How does a small helical protein hold on to a surface where greasy side chains lie among amides and acids? It has to cover the hydrophobic groups while leaving the polar ones either a partner or access to water. That was the problem posed by a largely helical site on our target, the Defective in cullin neddylation protein from Mytilinidiales.

The target sequence was: MECPTASPIPVGRSRSLSLLNGVPNRFYDFSRMDQITFVQLADWCMEHKTPVSAAEDISIEECLFIFLDIAGQGTSFREAAQSWGHPEDIIKKIFLGVVEWLRALKEDDEVPTSSWTQSSQSTTNKNKWRVLKTWRNSRRAEGFARVGEEGGDGIEVNKDEVIEALTALNNFIHDHKE

The starting design, a 66-residue minibinder, was: MSKKERLKEIKKELKEVSKEYKKLFKEVNPKGDYEDYKYSDDPKEQKLYKLQQKIIELVNEYLELQ

Folding the sequences together gives this model.
């Protein structure tokens, strides 16, 4: 039994444990992948990429779940900050960090560069990753600004990089399905 | 056995159990709807429940060791 000190478990850590200990259907509904695929992804990130020091107290698993909440469920940065118990600027840094991890997957996943196209995003990807529906009404082709982002924190989300990250993640999930 | 070696074994076991779970789940529930098999009298559903519990057990061990 642990020490009687009554420190509560951080809400993001509690959510991460609840998801990981969930039945396979609940886990799949949230993460778009089964537990073994998620563990394989987390291990890849752990071996190849580490979070920035600003997120040092936040596990790789929680960082991935925060990304999946935003990308898969369409949760806003503000909503995720409240539900995961972190400042919004930390949520943005985590999201962008995971984007970078996933963009690196394509190199290690041995996906042929010639098969990688930005124009091949299907309606199925937009249904799977609700963040893409949220951004599809943006008429700006710029890769450096996000519609609705405040300029006060200096953090920018590049839509094209997010699309690349999600494509790599889809390929990773597909390759580990069997 | 070292921590690193056990983590590698856990991932191998998770892969094997997950493959078996997916195959049996598709056979038992082709529509993909969730059902609680904990108290089922059907041998295939009982096996699904055991595989589900094994996945959870392995994930918990993974979390403890990393």
């Amino acid at each position: 039994m642990e020490c009687p000190t009554a420190s509560p478990i951080p809400v993001g850590r509690s959510r991460s444990l609840s998801l990981l200990n969930g039945v396979p259907n609940r886990f799949y509904d949230f993460s778009r992948m089964d537990q073994i695929t998620f563990v394989q992804l987390a291990d890849w990130c752990m071996e190849h990429k580490t979070p920035v020091s600003a997120a040092e107290d936040i596990s790789i698993e929680e960082c991935l779940f925060i990304f999946l909440d935003i990308a898969g469920q369409g949760t806003s940065f503000r909503e995720a900050a409240q539900s995961w118990g972190h400042p919004e600027d930390i949520i943005k840094k985590i999201f962008l960090g995971v984007v970078e991890w996933l963009r690196a997957l394509k190199e290690d996943d041995e996906v042929p560069t010639s098969s990688w196209t930005q124009s091949s995003q299907s309606t199925t990807n937009k249904n799977k990753w609700r963040v893409l529906k949220t951004w599809r009404n943006s008429r700006r082709a710029e890769g450096f600004a996000r519609v609705g982002e405040e300029g006060g924190d200096g953090i920018e989300v590049n839509k094209d990089e997010v699309i690349e990250a999600l494509t790599a993640l889809n390929n990773f999930i597909h390759d580990h399905k069997e | 056995m070292s921590k690193k070696e056990r983590l590698k074994e856990i991932k191998k076991e998770l892969k094997e159990v997950s493959k078996e779970y997916k195959k049996l789940f598709k056979e038992v529930n082709p529509k993909g709807d969730y059902e609680d098999y904990k108290y089922s009298d059907d041998p295939k559903e009982q096996k699904l429940y055991k595989l589900q519990q094994k996945i959870i057990e392995l994930v918990n061990e993974y979390l403890e060791l990393q």

All structures were computed rather than measured, as was every verdict on whether binding rose, fell or held.

At the start, the binder's first helix laid L14 against target I36 and V39, while its K11 and K22 paired with target D43 and D34. Its second helix set I55 and V59 against target Q35, and Y34, in the connecting loop, rested on target V23 and N25. Each trial altered the best design so far, which I'll call the reference.

Here's what the first substitution, K22R, did to this binder: it raised predicted affinity. Arginine kept the lysine's salt bridge from the first helix to target D34, and binder Q66 gained contact with target M46. A guanidinium group may have met the carboxylate more comfortably, though the contacts hardly explained the gain. K22R was carried forward.

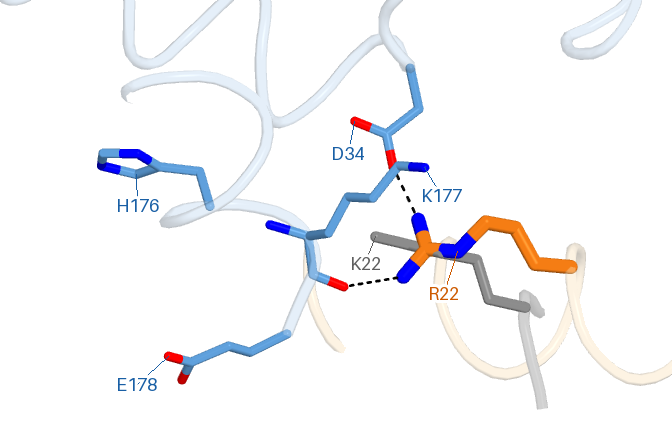
K22R near target D34 and E178, with the old side chain gray, the new one orange and target residues blue. Each close-up shows one of several predicted models, with close polar atoms joined by dashes; the description keeps to bonds found in a majority of the models.

Carrying K15R/F25Y/Q66R, the binder was improved in predicted binding relative to the reference. On the first helix, R15 traded contact with target E178 for packing on I36 and hydrogen bonds to Q40 and the H176 backbone. Binder Y25 added a hydrogen bond to target N25, and the terminal R66 kept target M46 while forming a salt bridge with E61. Any of these polar links could have helped, and all three substitutions stayed.

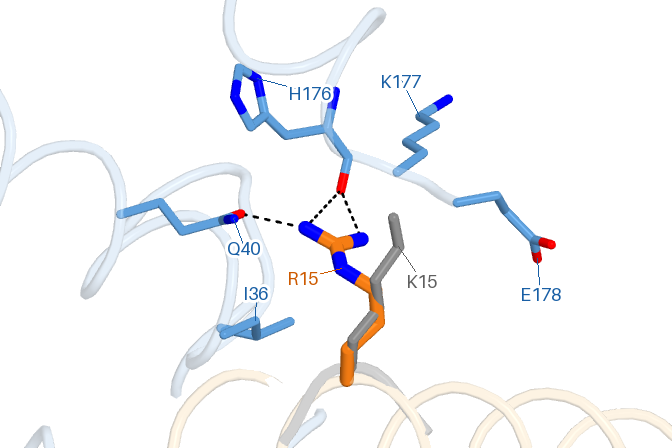
K15R among target I36, Q40, H176 and E178.

The binder with K11Y/S18T/I56R was a stronger predicted hit than the reference. Y11 still covered target I36 and V39, with a hydrogen bond to D43 replacing the salt bridge. T18, larger by a methyl group, settled against target D34 and I36, which serine had only grazed. On the second helix, R56 kept contact with target N21 and added a hydrogen bond to its backbone. Closer packing and the added bond plausibly contributed, and this became the reference.

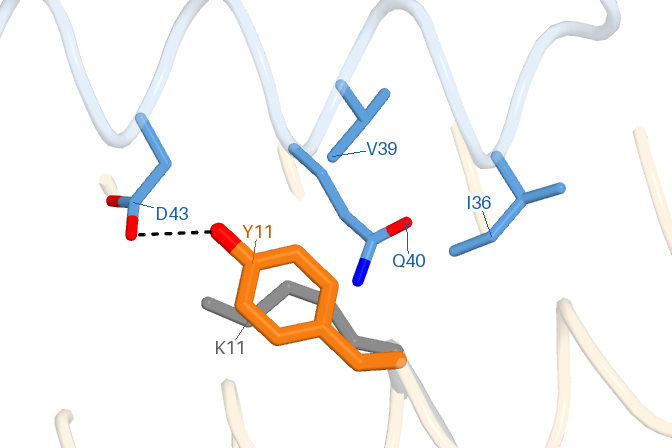
K11Y beside target I36, V39, Q40 and D43.

Here's what Y25F/V59E/R66E did: it sharply lowered predicted affinity, and the reference stood. The variant could not be placed reliably, so I can only reason from the old contacts. Binder F25 lacked the hydroxyl for bonding to target N25, E59 put a charge where valine had met target L20 and Q35, and E66 offered an acid to target E61. Burying one charge and reversing another both looked costly.

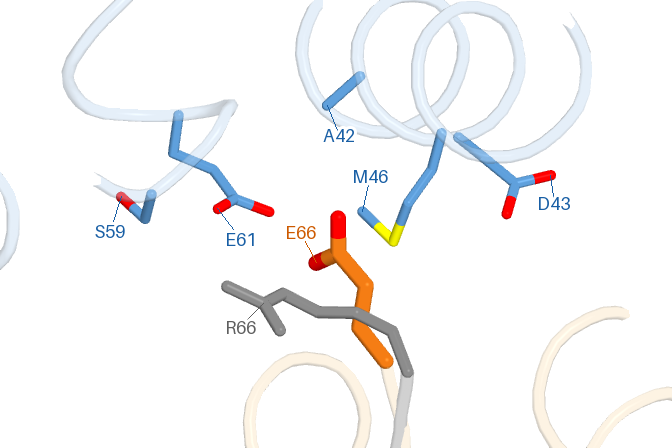
R66E near target D43, M46 and E61, with the variant laid onto the earlier design's pose.

With Y25H/Y39N/Y62N, the binder was improved in modelled binding. On the second helix, N62 stayed against target V39 and hydrogen-bonded to D43, where tyrosine had bonded to E61. H25 only brushed target N25, giving up a hydrogen bond, but the binder's loop engaged N25 through the D33 backbone and Y34. Binder Y11 also reached target Q40, while loop position 39 had no lasting contact before or after. The loop may have compensated for the smaller ring, and all three substitutions were kept.

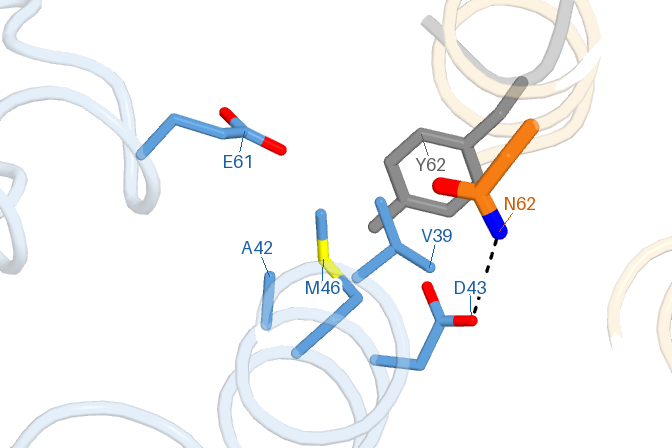
Y62N beside target V39, D43, M46 and E61.

The binder with Y11S/R15S/H25R was a far weaker predicted hit and was set aside, with no trustworthy model of its complex. In the reference, Y11 had covered target I36, V39 and Q40 and bonded to D43, R15 had by then paired with target E178, and H25 had skimmed target N25. The serines were probably too short for their jobs, although R25 may also have hurt.

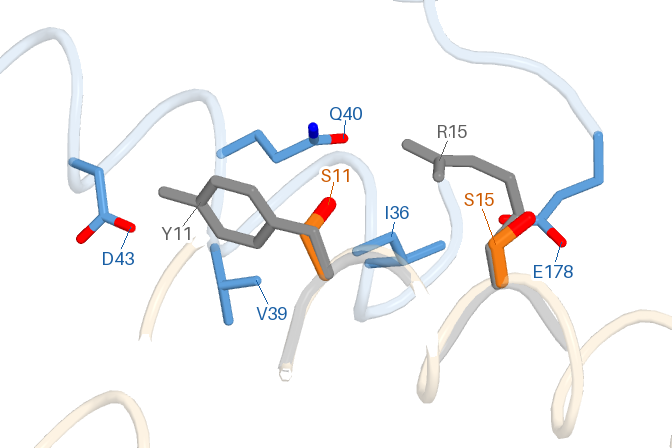
Y11S/R15S near target I36, V39, D43 and E178, with the variant laid onto the earlier design's pose.

Here's what Y11K/R22S did: it raised computed affinity. The restored K11 laid its hydrocarbon stem along target I36 and V39 and paired its charged tip with D43, a natural fit for an acid beside a greasy patch. Yet S22 gave up the salt bridge to target D34, binder V59 and N62 drew away from target V39, and N62 lost its bond to target D43. The contacts thus explained the gain only partly. This design became the reference.

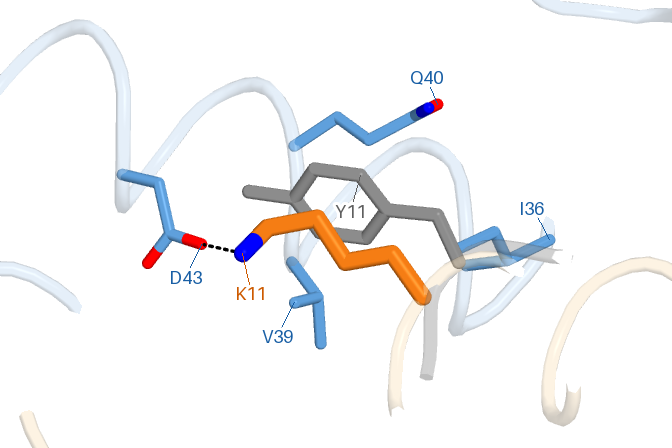
Y11K beside target I36, V39, Q40 and D43.

Carrying L14F, the binder was greatly impaired in predicted binding, so leucine stayed. Where leucine had rested on target I36, the ring spread across D34, Q35 and I36, and the second helix gained some packing too. However, binder K11 lost target V39 and its salt bridge to D43, and T18 lost target D34. I infer that the bulkier ring pushed its first-helix neighbours off their partners.

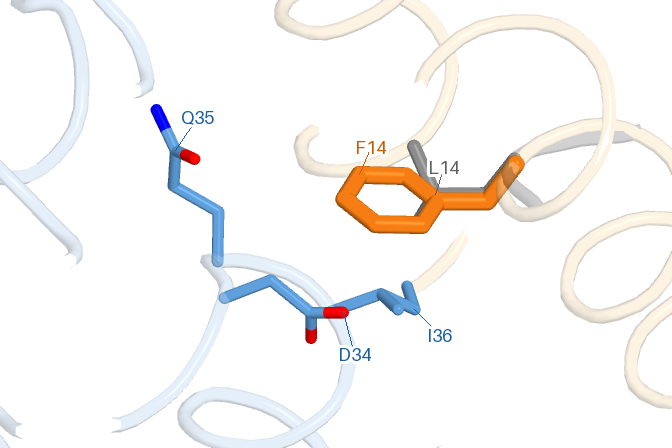
L14F against target D34, Q35 and I36, with the old binder laid onto the new pose.

The binder with R15Q/T18K/N60S was a far weaker computed hit and was dropped. Q15 lost arginine's hydrogen bonds to target Q40 and H176. K18 reached the H176 backbone instead, bonded to target T37 and paired with D34, while S60 preserved the bond to target N21. But the whole binder shifted: despite new packing elsewhere, its K11 left target I36 and V39, and its Y21 left target P24. The lysine's new partners apparently could not repay those losses.

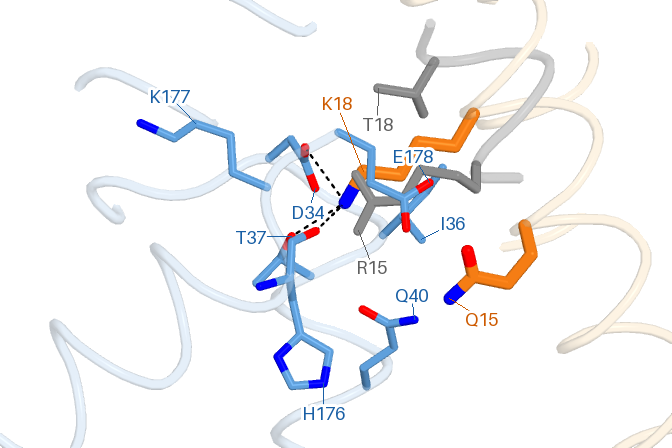
R15Q/T18K among target D34, I36, T37, Q40 and H176.

Here's what L14I/K19H/E35Y did: it steeply lowered expected affinity, leaving the reference in place. No dependable binding geometry emerged. Previously, binder L14 had met target I36, K19 had formed a salt bridge with target E178, and loop residue E35 had grazed target V23. Isoleucine branches closer to the backbone and histidine is mostly neutral, so poorer fit and lost charge were both possible causes.

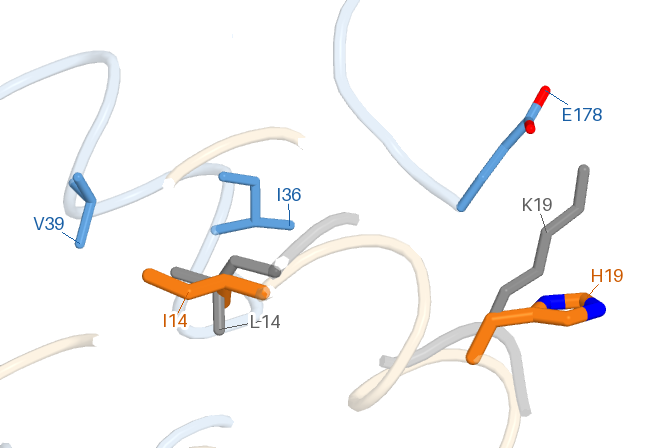
L14I/K19H near target I36, V39 and E178.

With I55P, the binder was severely impaired in predicted binding, and isoleucine was retained. I55 had pressed against target Q35 from within the second helix, whereas the variant found no convincing placement. Proline lacks the amide hydrogen that a helix needs, so it probably distorted the helix as well as removing that packing.

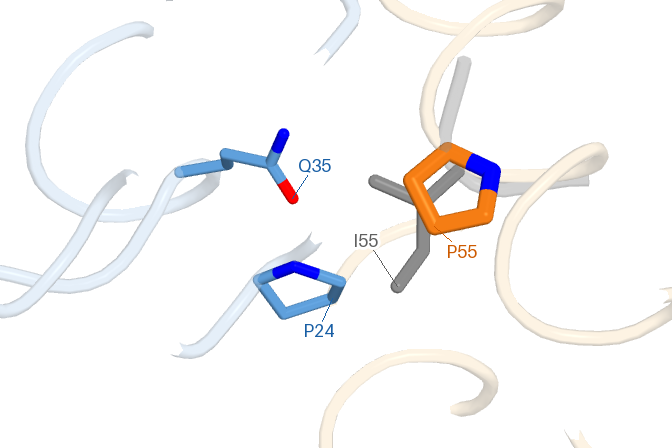
I55P beside target P24 and Q35.

The binder with Q52N was a predicted hit comparable to the reference, which it did not replace. Glutamine on the second helix had leaned on target P24; the shorter asparagine only skimmed G22, V23 and P24, and binder V59 lost target Q35. That much loosening seemed tolerable.

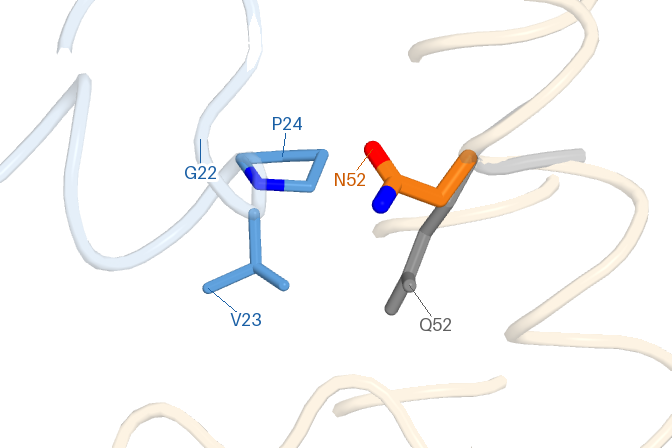
Q52N beside target G22, V23 and P24.

Here's what K11A/Y34L/L63M did: it greatly lowered modelled affinity, and it was discarded. The bound arrangement was uncertain. Alanine could not reproduce K11's salt bridge to target D43, nor leucine Y34's hydrogen bond to target D29, and both offered less surface for packing. Those were plausible causes, but replacing binder L63, which had lain against target E61, could also have mattered.

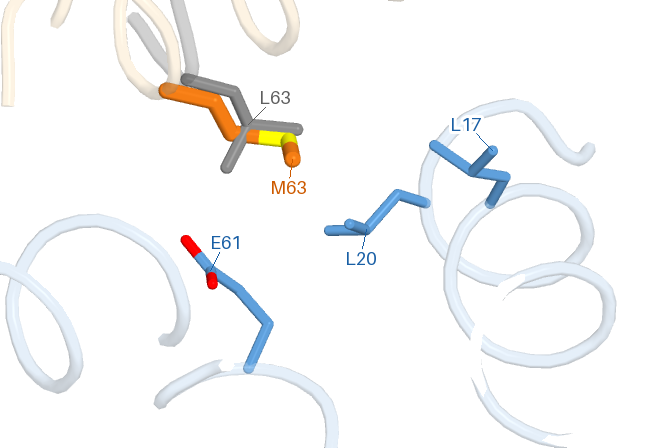
L63M near target L17, L20 and E61.

Carrying N62K, the binder was heavily impaired in computed binding, so asparagine remained. N62 had made only glancing contact with target V39 and D43, and the variant gave no reliable complex, so the contacts left this unexplained. Perhaps another positive charge crowded binder K11 and R66, both already paired with target D43.

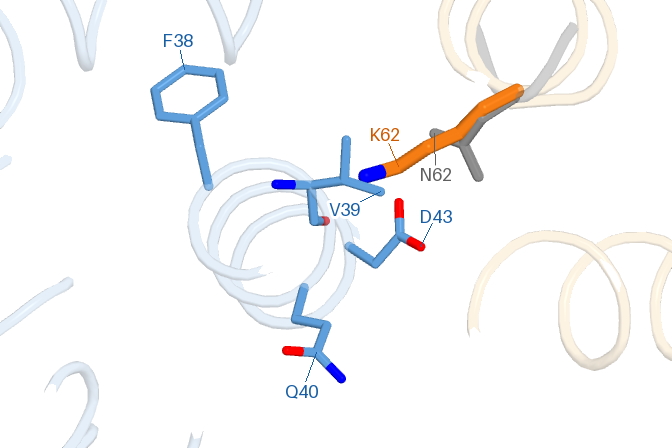
N62K near target V39 and D43, with the variant laid onto the earlier design's pose.

The binder with K19Y/Y34W/E35F was a weaker predicted hit and was not kept. Y19 lost the salt bridge to target E178. W34 still covered target V23, N25 and R26 but lacked tyrosine's bond to D29, and F35 found no steady partner. Binder H25 and the D33 backbone also let go of target N25. Aromatic bulk seemingly did not make up for the missing polar links.

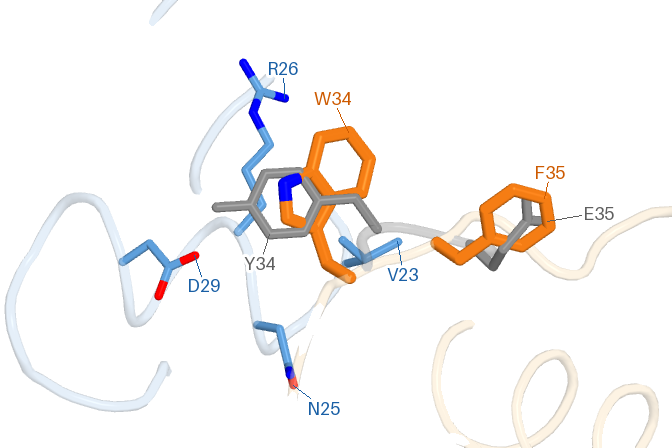
Y34W/E35F beside target V23, N25, R26 and D29.

Here's what Y21M/Y34S/E35F did: it sharply lowered predicted affinity, and the reference held. With no credible placement for the variant, the old contacts were the only guide. Binder Y21 had rested on target P24, and Y34 had spanned target V23, N25, R26 and D29. Removing both rings probably stripped this patch of its cover, though F35 could have contributed.

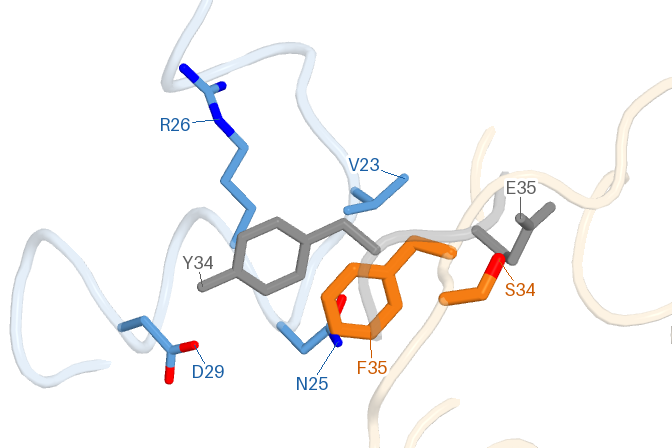
Y34S/E35F near target V23, N25, R26 and D29, with the variant laid onto the earlier design's pose.

The best design overall was therefore the one from the Y11K/R22S trial, predicted to bind far better than the start. Its net substitutions were K15R/S18T/K22S/F25H/Y39N/I56R/Y62N/Q66R.

Its sequence was: MSKKERLKEIKKELREVTKEYSKLHKEVNPKGDYEDYKNSDDPKEQKLYKLQQKIRELVNENLELR

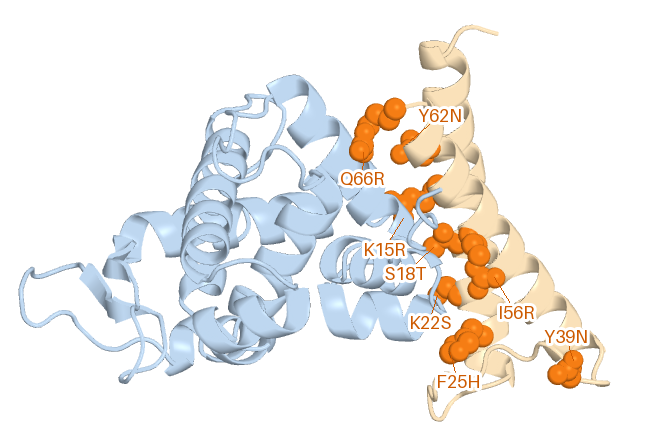
The whole final complex, with the target pale blue, the binder pale orange and side chains that differ from the start as orange spheres.

So what did this target want? Over target I36 and V39, the predictions favored modest, well-fitted packing: leucine at binder position 14, threonine at 18, and at 11 a long side chain, lysine or tyrosine, that also reached target D43. Around that patch they favored long, basic side chains, with R15 bonding to target Q40 and H176, K19 pairing with target E178, and R66 with target D43 and E61.

Across the rest of the site, the favored designs placed Y21 on target P24 and Y34 between target V23 and D29, kept I55 and V59 hydrophobic against target Q35, and offered target N21 hydrogen bonds from R56 and N60. Many of these preferences came from grouped substitutions, so individual credit remained uncertain. Binder position 52 tolerated shortening, and the salt bridge from 22 was dispensable alongside Y11K.

The predictions argued most directly against phenylalanine at binder position 14, proline at 55 and lysine at 62, and more tentatively against acids at 59 and 66 or tiny side chains at 11, 15 and 34. They favored new contacts that left the binder seated on its hydrophobic patch.